User: A loop glutamine, with tyrosine and phenylalanine side chains nearby, marks this site on the Rap1a immunity protein domain-containing protein from Pseudomonas. How does a nanobody meet it?

Target: MKTSNLAWIALSVIAGVLPMEHASADPDCSEPILKAEWGKEKVGTSYFTQGTYDSLQVYLDRAGCTYGPADTERILQEILARYESAPEWTSPKLNAQQMRDSVRFQLECQLSQSPIPDPITLEPRRQGVSLDAFKKMNCNTP

Starting nanobody: QVQLQESGGGLVQPGGSLRLSCAASGTDLSENFLGWYRQAPGKERELVASISPYGITDYAESVEGRFTISRDNVKNTLYLQMNSLKPEDTAMYYCRDFTEDSWGQGTQVTVSS

This is the structural model for those sequences.
């Protein structure tokens, strides 16, 4: 019956992500971010840091595309344009430039991993003054 | 390669002060996450104080206001200034470099009348 097919289709759409959008090709990889969404990370007793902090989950479009550290700047510019003014883009201690630098190091660090994490996780609160410092801590400075 | 050497421990009366030092070689502490841990007899090792590359510090509730962590980038040395010492501060104190995943050998602090 036609009504059972419509209910089936409606359940698929309720998942919030349309498979057809996911399947669209971008042969030049000019739109690297498929979606990004804020989540919460509860940090317990490690390094005397306690609380719930925002984490940006970035899903790259990997259909026919590969990424590496050379893509850091172009992906970062899209992230900054979309999310730097969000209320979740905050730190108790870092100024705006320090947060941008931190997110740049996190992104480049994760793009250097094999395999690249899916999603890439970016947290403006994380501290670090160099890519090497982030790499030594598996891209997860406190 | 990375070596951390603590010093400055000892015996002190309640209310006294000590400064612990942690000299580093094989790494530049200026970019690293650093901390002091302690382990009292019969207890688990606990983080007492930490300092970030930006100089942002955190302290255990039991020592806040009494202990100060600091770093001298010229001497490549981490410090813990411990004031108003109490018997419950008696422990082996360890320097930790989180970035290098390295530990010192420890220095004993004993607070006793």
């Amino acid at each position: 019956m036609k009504t059972s097919n419509l209910a089936w289709i409606a359940l698929s759409v309720i998942a919030g992500v349309l498979p057809m959008e996911h399947a669209s090709a971008d042969p030049d990889c000019s739109e690297p971010i498929l979606k990004a969404e804020w989540g919460k990370e509860k940090v317990g007793t490690s390094y005397f840091t306690q609380g719930t902090y925002d984490s940006l989950q970035v899903y790259l479009d990997r259909a026919g595309c590969t990424y590496g550290p050379a893509d850091t700047e172009r992906i970062l510019q899209e992230i900054l344009a979309r999310y730097e003014s969000a209320p979740e883009w905050t730190s108790p201690k870092l100024n705006a430039q320090q947060m941008r630098d931190s997110v740049r190091f996190q992104l480049e660090c994760q793009l250097s991993q094999s395999p690249i994490p899916d999603p890439i996780t970016l947290e403006p609160r994380r501290q670090g003054v160099s890519l090497d410092a982030f790499k030594k801590m598996n891209c997860n400075t406190p | 390669q990375v070596q951390l050497q603590e010093s400055g421990g000892g015996l002190v009366q309640p209310g006294g002060s000590l400064r612990l030092s942690c000299a580093a070689s094989g790494t530049d502490l200026s970019e690293n996450f650093l901390g002091w841990y302690r382990q009292a007899p019969g207890k688990e090792r606990e983080l007492v104080a930490s300092i970030s590359p930006y100089g942002i510090t955190d302290y255990a509730e039991s020592v806040e206001g009494r202990f100060t962590i600091s770093r001298d980038n010229v001497k490549n040395t981490l410090y813990l200034q411990m004031n108003s010492l109490k018997p419950e501060d008696t422990a082996m104190y360890y320097c930790r470099d989180f970035t290098e995943d390295s530990w010192g050998q420890g220095t004993q602090v004993t607070v006793s009348s």

Expert: All structures and binding effects here are modeled predictions, not measurements. Numbering runs sequentially along each chain, without an antibody scheme. That glutamine, target Q127, touches binder F33, S52 and Y54. The binder also reaches target Y47 and F48 through its framework and target K136 through CDR3.

User: What do the CDR2 mutations S52F, Y54M and Y59K do?

Expert: Predicted affinity decreases sharply. Binder S52 starts out hydrogen-bonded to target Q127, and Y54 to the target's G128 backbone. Neither replacement can repeat those bonds, but the mutant cannot be placed reliably, so the cause is uncertain.

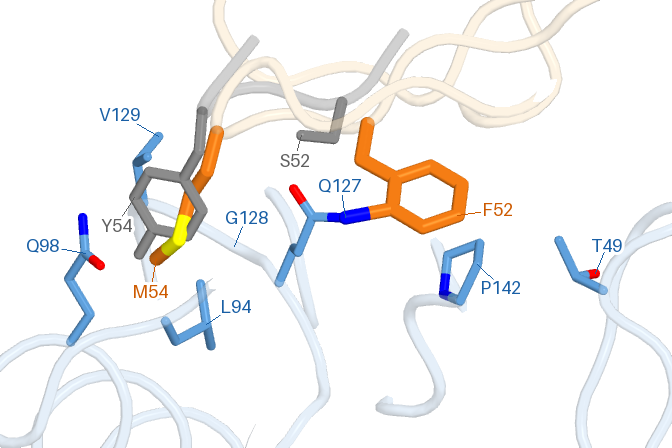
Y54M and S52F near target L94, Q98 and Q127, with old side chains gray, new ones orange and target residues blue. Each close-up shows one of several predicted models, with close polar atoms joined by dashes; the text follows the consensus of the predictions, so the two can differ.

User: And S50N with T57P, also in CDR2?

Expert: The pair outperforms the start in silico and becomes the current lead. Where serine only grazes target Y47 and F48, the longer asparagine rests against both and hydrogen-bonds to the Y47 backbone. That plausibly helps, though binder P57, without lasting target contact, could contribute indirectly.

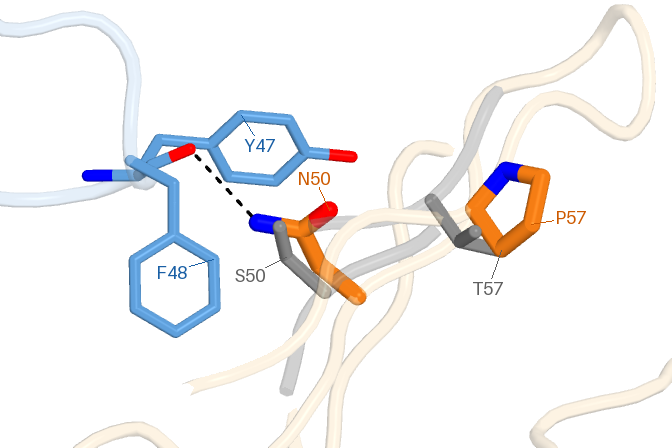
S50N and T57P with target Y47 and F48.

User: What about I51L and D58G in CDR2, plus T99I in CDR3?

Expert: They rank far lower. Glycine gives up the salt bridge from binder D58 to target K93, and position 51 loses its backbone hydrogen bond to target Y47. Binder I99 adds contact with target A133, apparently too little to compensate.

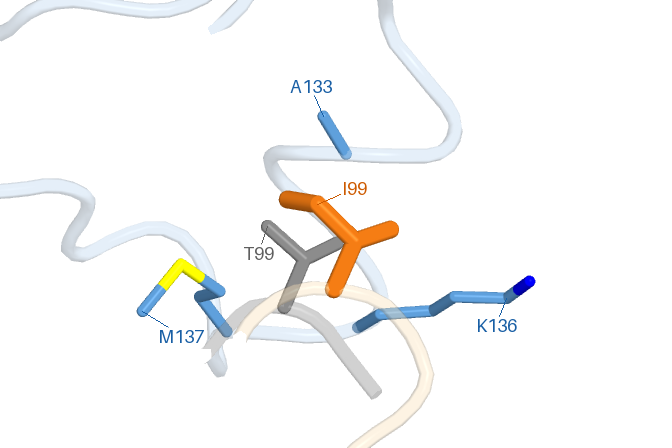
T99I beside target A133, K136 and M137.

User: Suppose CDR1 takes E31D and F33L, alongside D58I?

Expert: This is predicted to destabilize the complex severely. In the current lead, binder E31 hydrogen-bonds to target S130, and F33 lies against target Q127, M137 and P142. Shorter side chains might not reach, and isoleucine cannot form a salt bridge, but no trustworthy pose emerges to check.

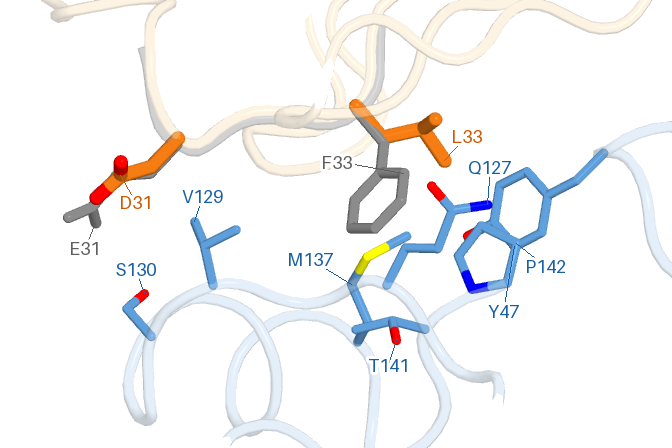
F33L and E31D near target Q127, S130 and M137.

User: How do F33I, N50S and T99E fare?

Expert: They underperform heavily in silico, leaving the binding geometry unresolved. The binder loses an aromatic ring and its asparagine, and gains a charge where T99 meets target K136 and M137. Any of these could matter.

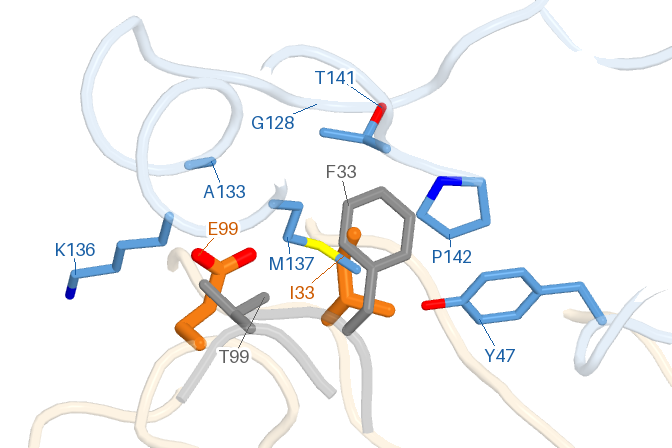
F33I and T99E near target K136, M137 and P142.

User: What happens with L29F and S30K in CDR1?

Expert: Predicted affinity increases, and both join the current lead. Contacts hardly explain it: position 29 stays off the target, and binder K30 only brushes target V129. The loop may settle differently, since binder E31 now sits near the like-charged target D132.

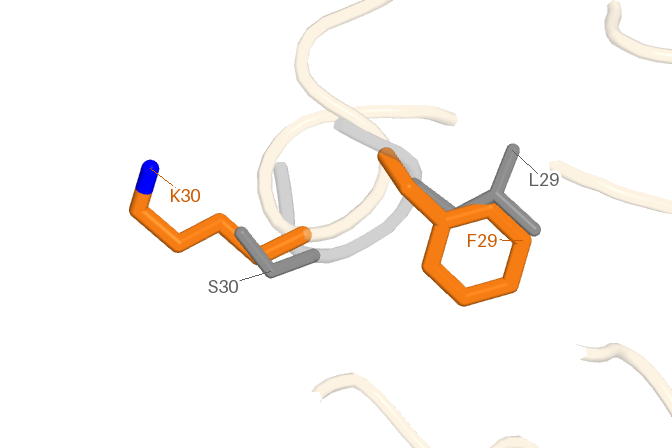
S30K and L29F, with no target residue close enough to draw.

User: And F33Y with Y59P?

Expert: The design ranks much lower. Binder Y33 gains hydrogen bonds to the target's Q127 and G128 backbone, but binder positions 33, 47, 50 and 51 lose contacts with target Y47. Either the added hydroxyl or proline's backbone constraint might disturb that patch.

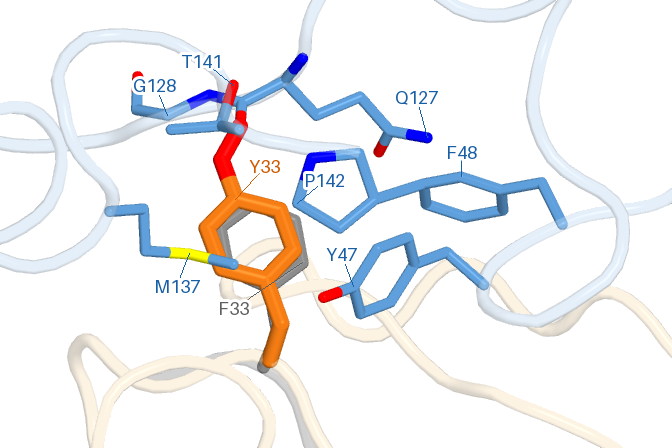
F33Y among target Y47, Q127, G128 and M137.

User: What comes of S52A and Y54R?

Expert: They are predicted to diminish binding greatly, and no dependable pose results. Alanine lacks the hydroxyl that bonds to target Q127, while arginine puts a flexible cation where a ring lies against target L94 and V129.

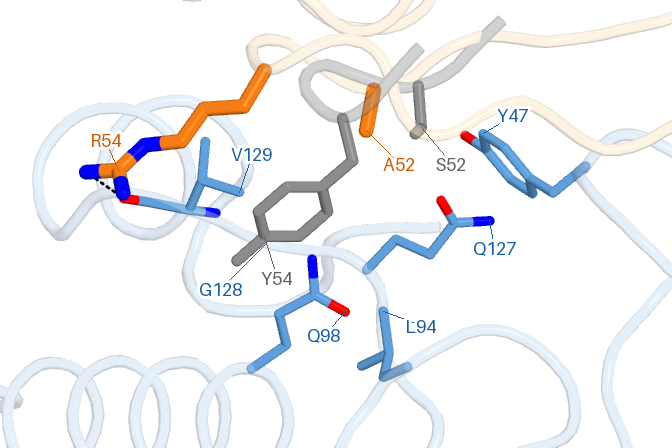
Y54R and S52A near target L94, Q127 and V129.

User: How about F33Y, Y54D and T99V?

Expert: Predicted affinity decreases steeply. Binder D54 merely skims target S130, abandoning tyrosine's contacts, and V99 loosens from target K136 and M137. The nanobody shifts, with its E31 leaving target S130 for a salt bridge to target K136.

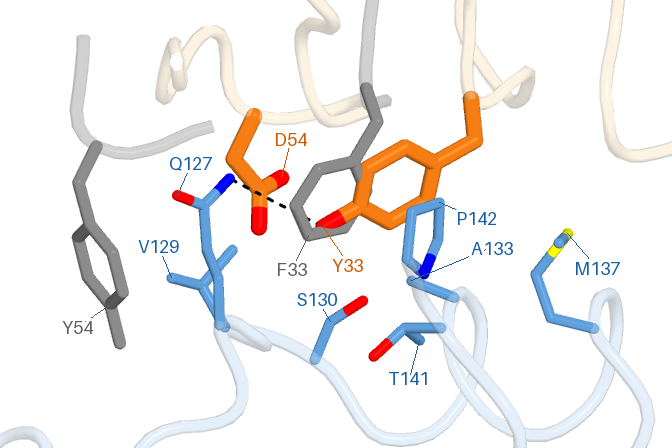
F33Y and Y54D near target Q127, S130 and M137.

User: And K30E with F33Y?

Expert: This round ranks lower. Position 30 touches target V129 lightly with either charge, but binder Y33 keeps only target P142 from phenylalanine's broad footprint. The hydroxyl may fit poorly, though the charge reversal is not tested separately.

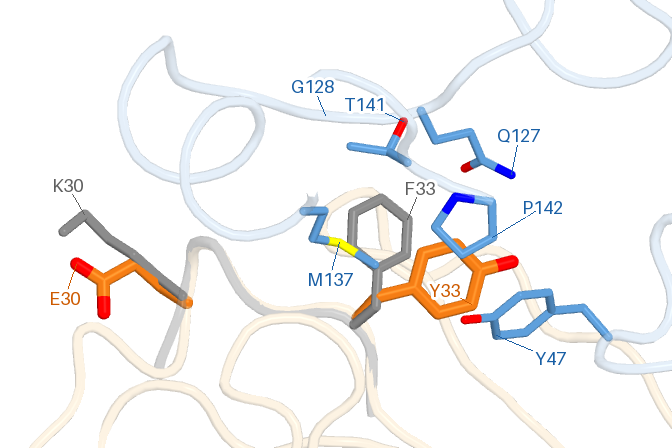
F33Y and K30E with target Q127, M137 and P142.

User: What does N50S do with the CDR3 mutation F98R?

Expert: The combination underperforms in silico. Serine drops the hydrogen bond to target Y47, and arginine trades ring contact with that residue for glancing touches on target S46, M137 and P142. Losing hold of that tyrosine is a likely cost.

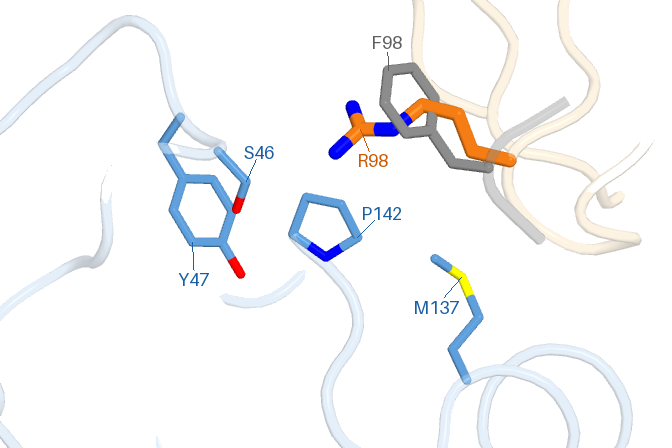
F98R near target S46, Y47, M137 and P142.

User: What about F33R with I56P in CDR2?

Expert: They are predicted to destabilize the complex strongly, with no credible placement. Arginine brings charge toward the nonpolar target M137 and P142, and proline could bend the loop where binder I56 meets target K93.

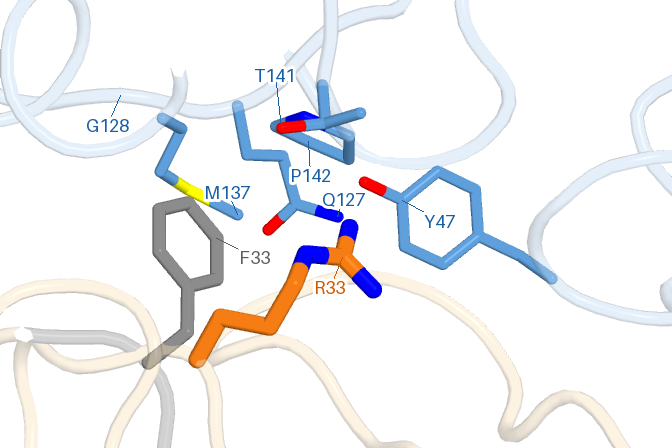
F33R near target Q127, M137 and P142.

User: And Y54S with Y59L?

Expert: These rank far lower. Position 59 stays marginal beside target F48, whereas binder S54 retains just a faint touch on target V129. Serine is probably too small to span target L94, Q98 and the Q127 loop as tyrosine does.

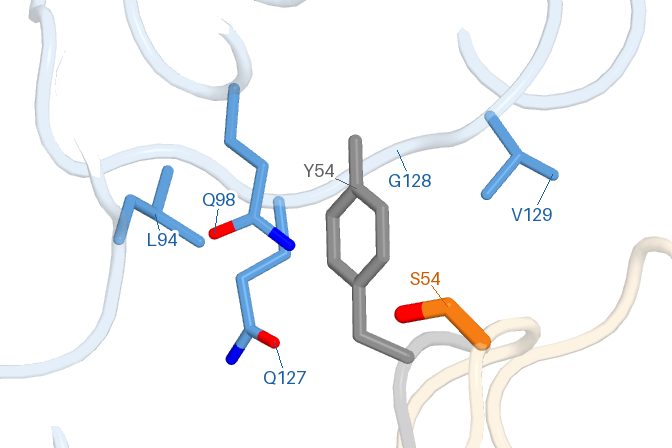
Y54S with target L94, Q98, Q127 and V129.

User: How do N50E, F98V and T99M compare?

Expert: Predicted affinity decreases. Binder E50 and V98 both lose target Y47: glutamate cannot donate asparagine's hydrogen bond, and valine lacks phenylalanine's reach. Binder M99 adds target A133 without rescuing the design.

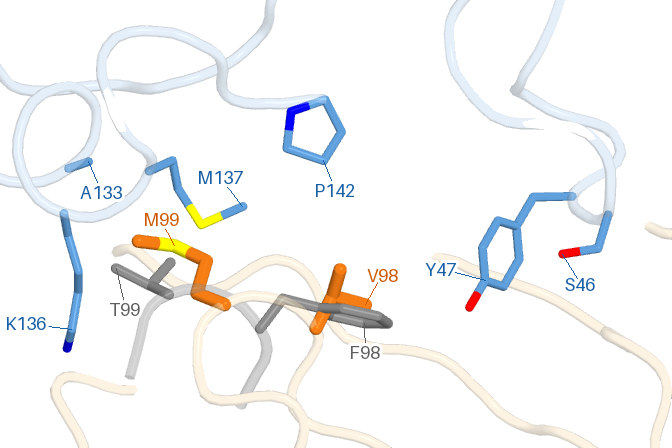
T99M and F98V near target Y47, A133 and M137.

User: What follows from E31Q, N50T and I56Y?

Expert: Together they are predicted to boost binding, and all enter the current lead. Neutral binder Q31 keeps the hydrogen bond to target S130 and adds one to target D132, replacing a likely repulsion. Binder Y56 extends from target K93 to L94 and hydrogen-bonds to target Q98. Binder T50 still rests against target Y47 and F48, though without asparagine's hydrogen bond. The mutations share the credit.

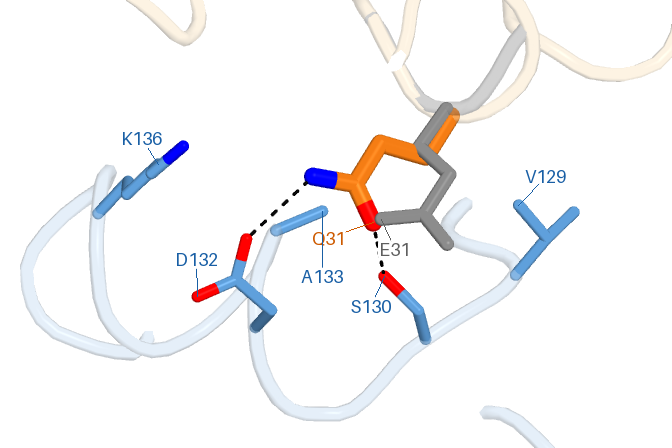
E31Q beside target S130, D132 and A133.

User: And F33Y with T50V?

Expert: The pair ranks lower. Binder Y33 again holds only target P142. Valine, shaped like threonine but lacking its hydroxyl, keeps target F48 and loses Y47. Either loss could be responsible.

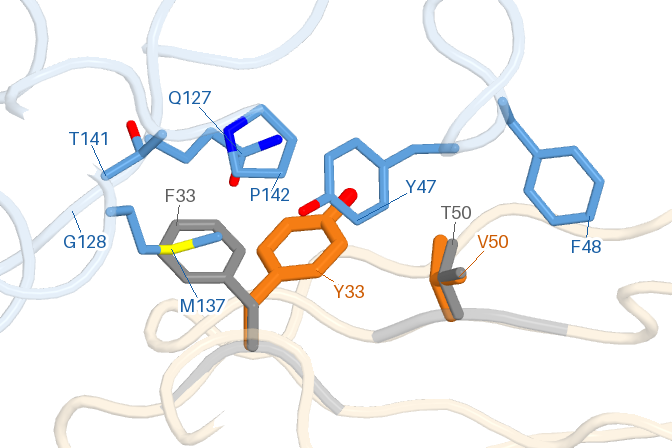
F33Y and T50V near target Y47, F48 and P142.

User: Which design is best overall?

Expert: The one carrying L29F, S30K, E31Q, S50T, I56Y and T57P. It far outperforms the start in silico, with a confidently modeled interface.

Final nanobody: QVQLQESGGGLVQPGGSLRLSCAASGTDFKQNFLGWYRQAPGKERELVATISPYGYPDYAESVEGRFTISRDNVKNTLYLQMNSLKPEDTAMYYCRDFTEDSWGQGTQVTVSS

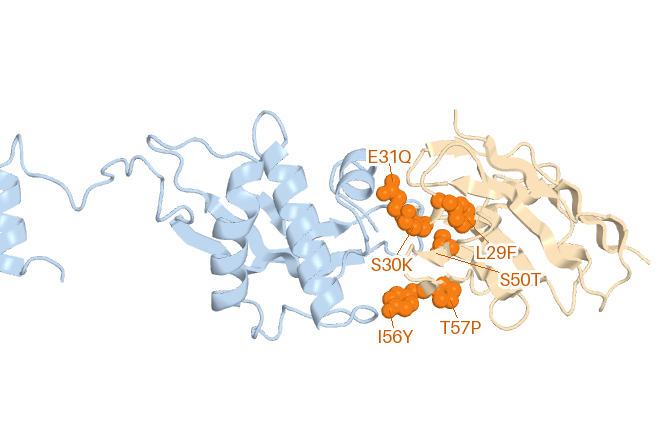
The final complex, with the target pale blue, the binder pale orange and side chains that differ from the start as orange spheres.

User: So what does this target want from a binder?

Expert: The predictions favor aromatic rings around the target's Q127 loop: binder F33 against target M137 and P142, and binder Y54 across target L94, Q98 and V129, with the small S52 bonding to target Q127. Every design replacing these ranks lower, even with tyrosine at 33, although each also carries other mutations.

Target Y47 and F48 appear to suit binder L47, F98 and a modest, uncharged polar residue at 50, such as threonine or asparagine. The predictions also favor a neutral amide at binder 31 facing target D132, tyrosine at 56 reaching target Q98, and acids at 58 and 100 pairing with target K93 and K136.

They argue against shrinking or charging the aromatic positions, removing binder D58, or gaining contacts elsewhere at the expense of the hold on target Y47 and F48.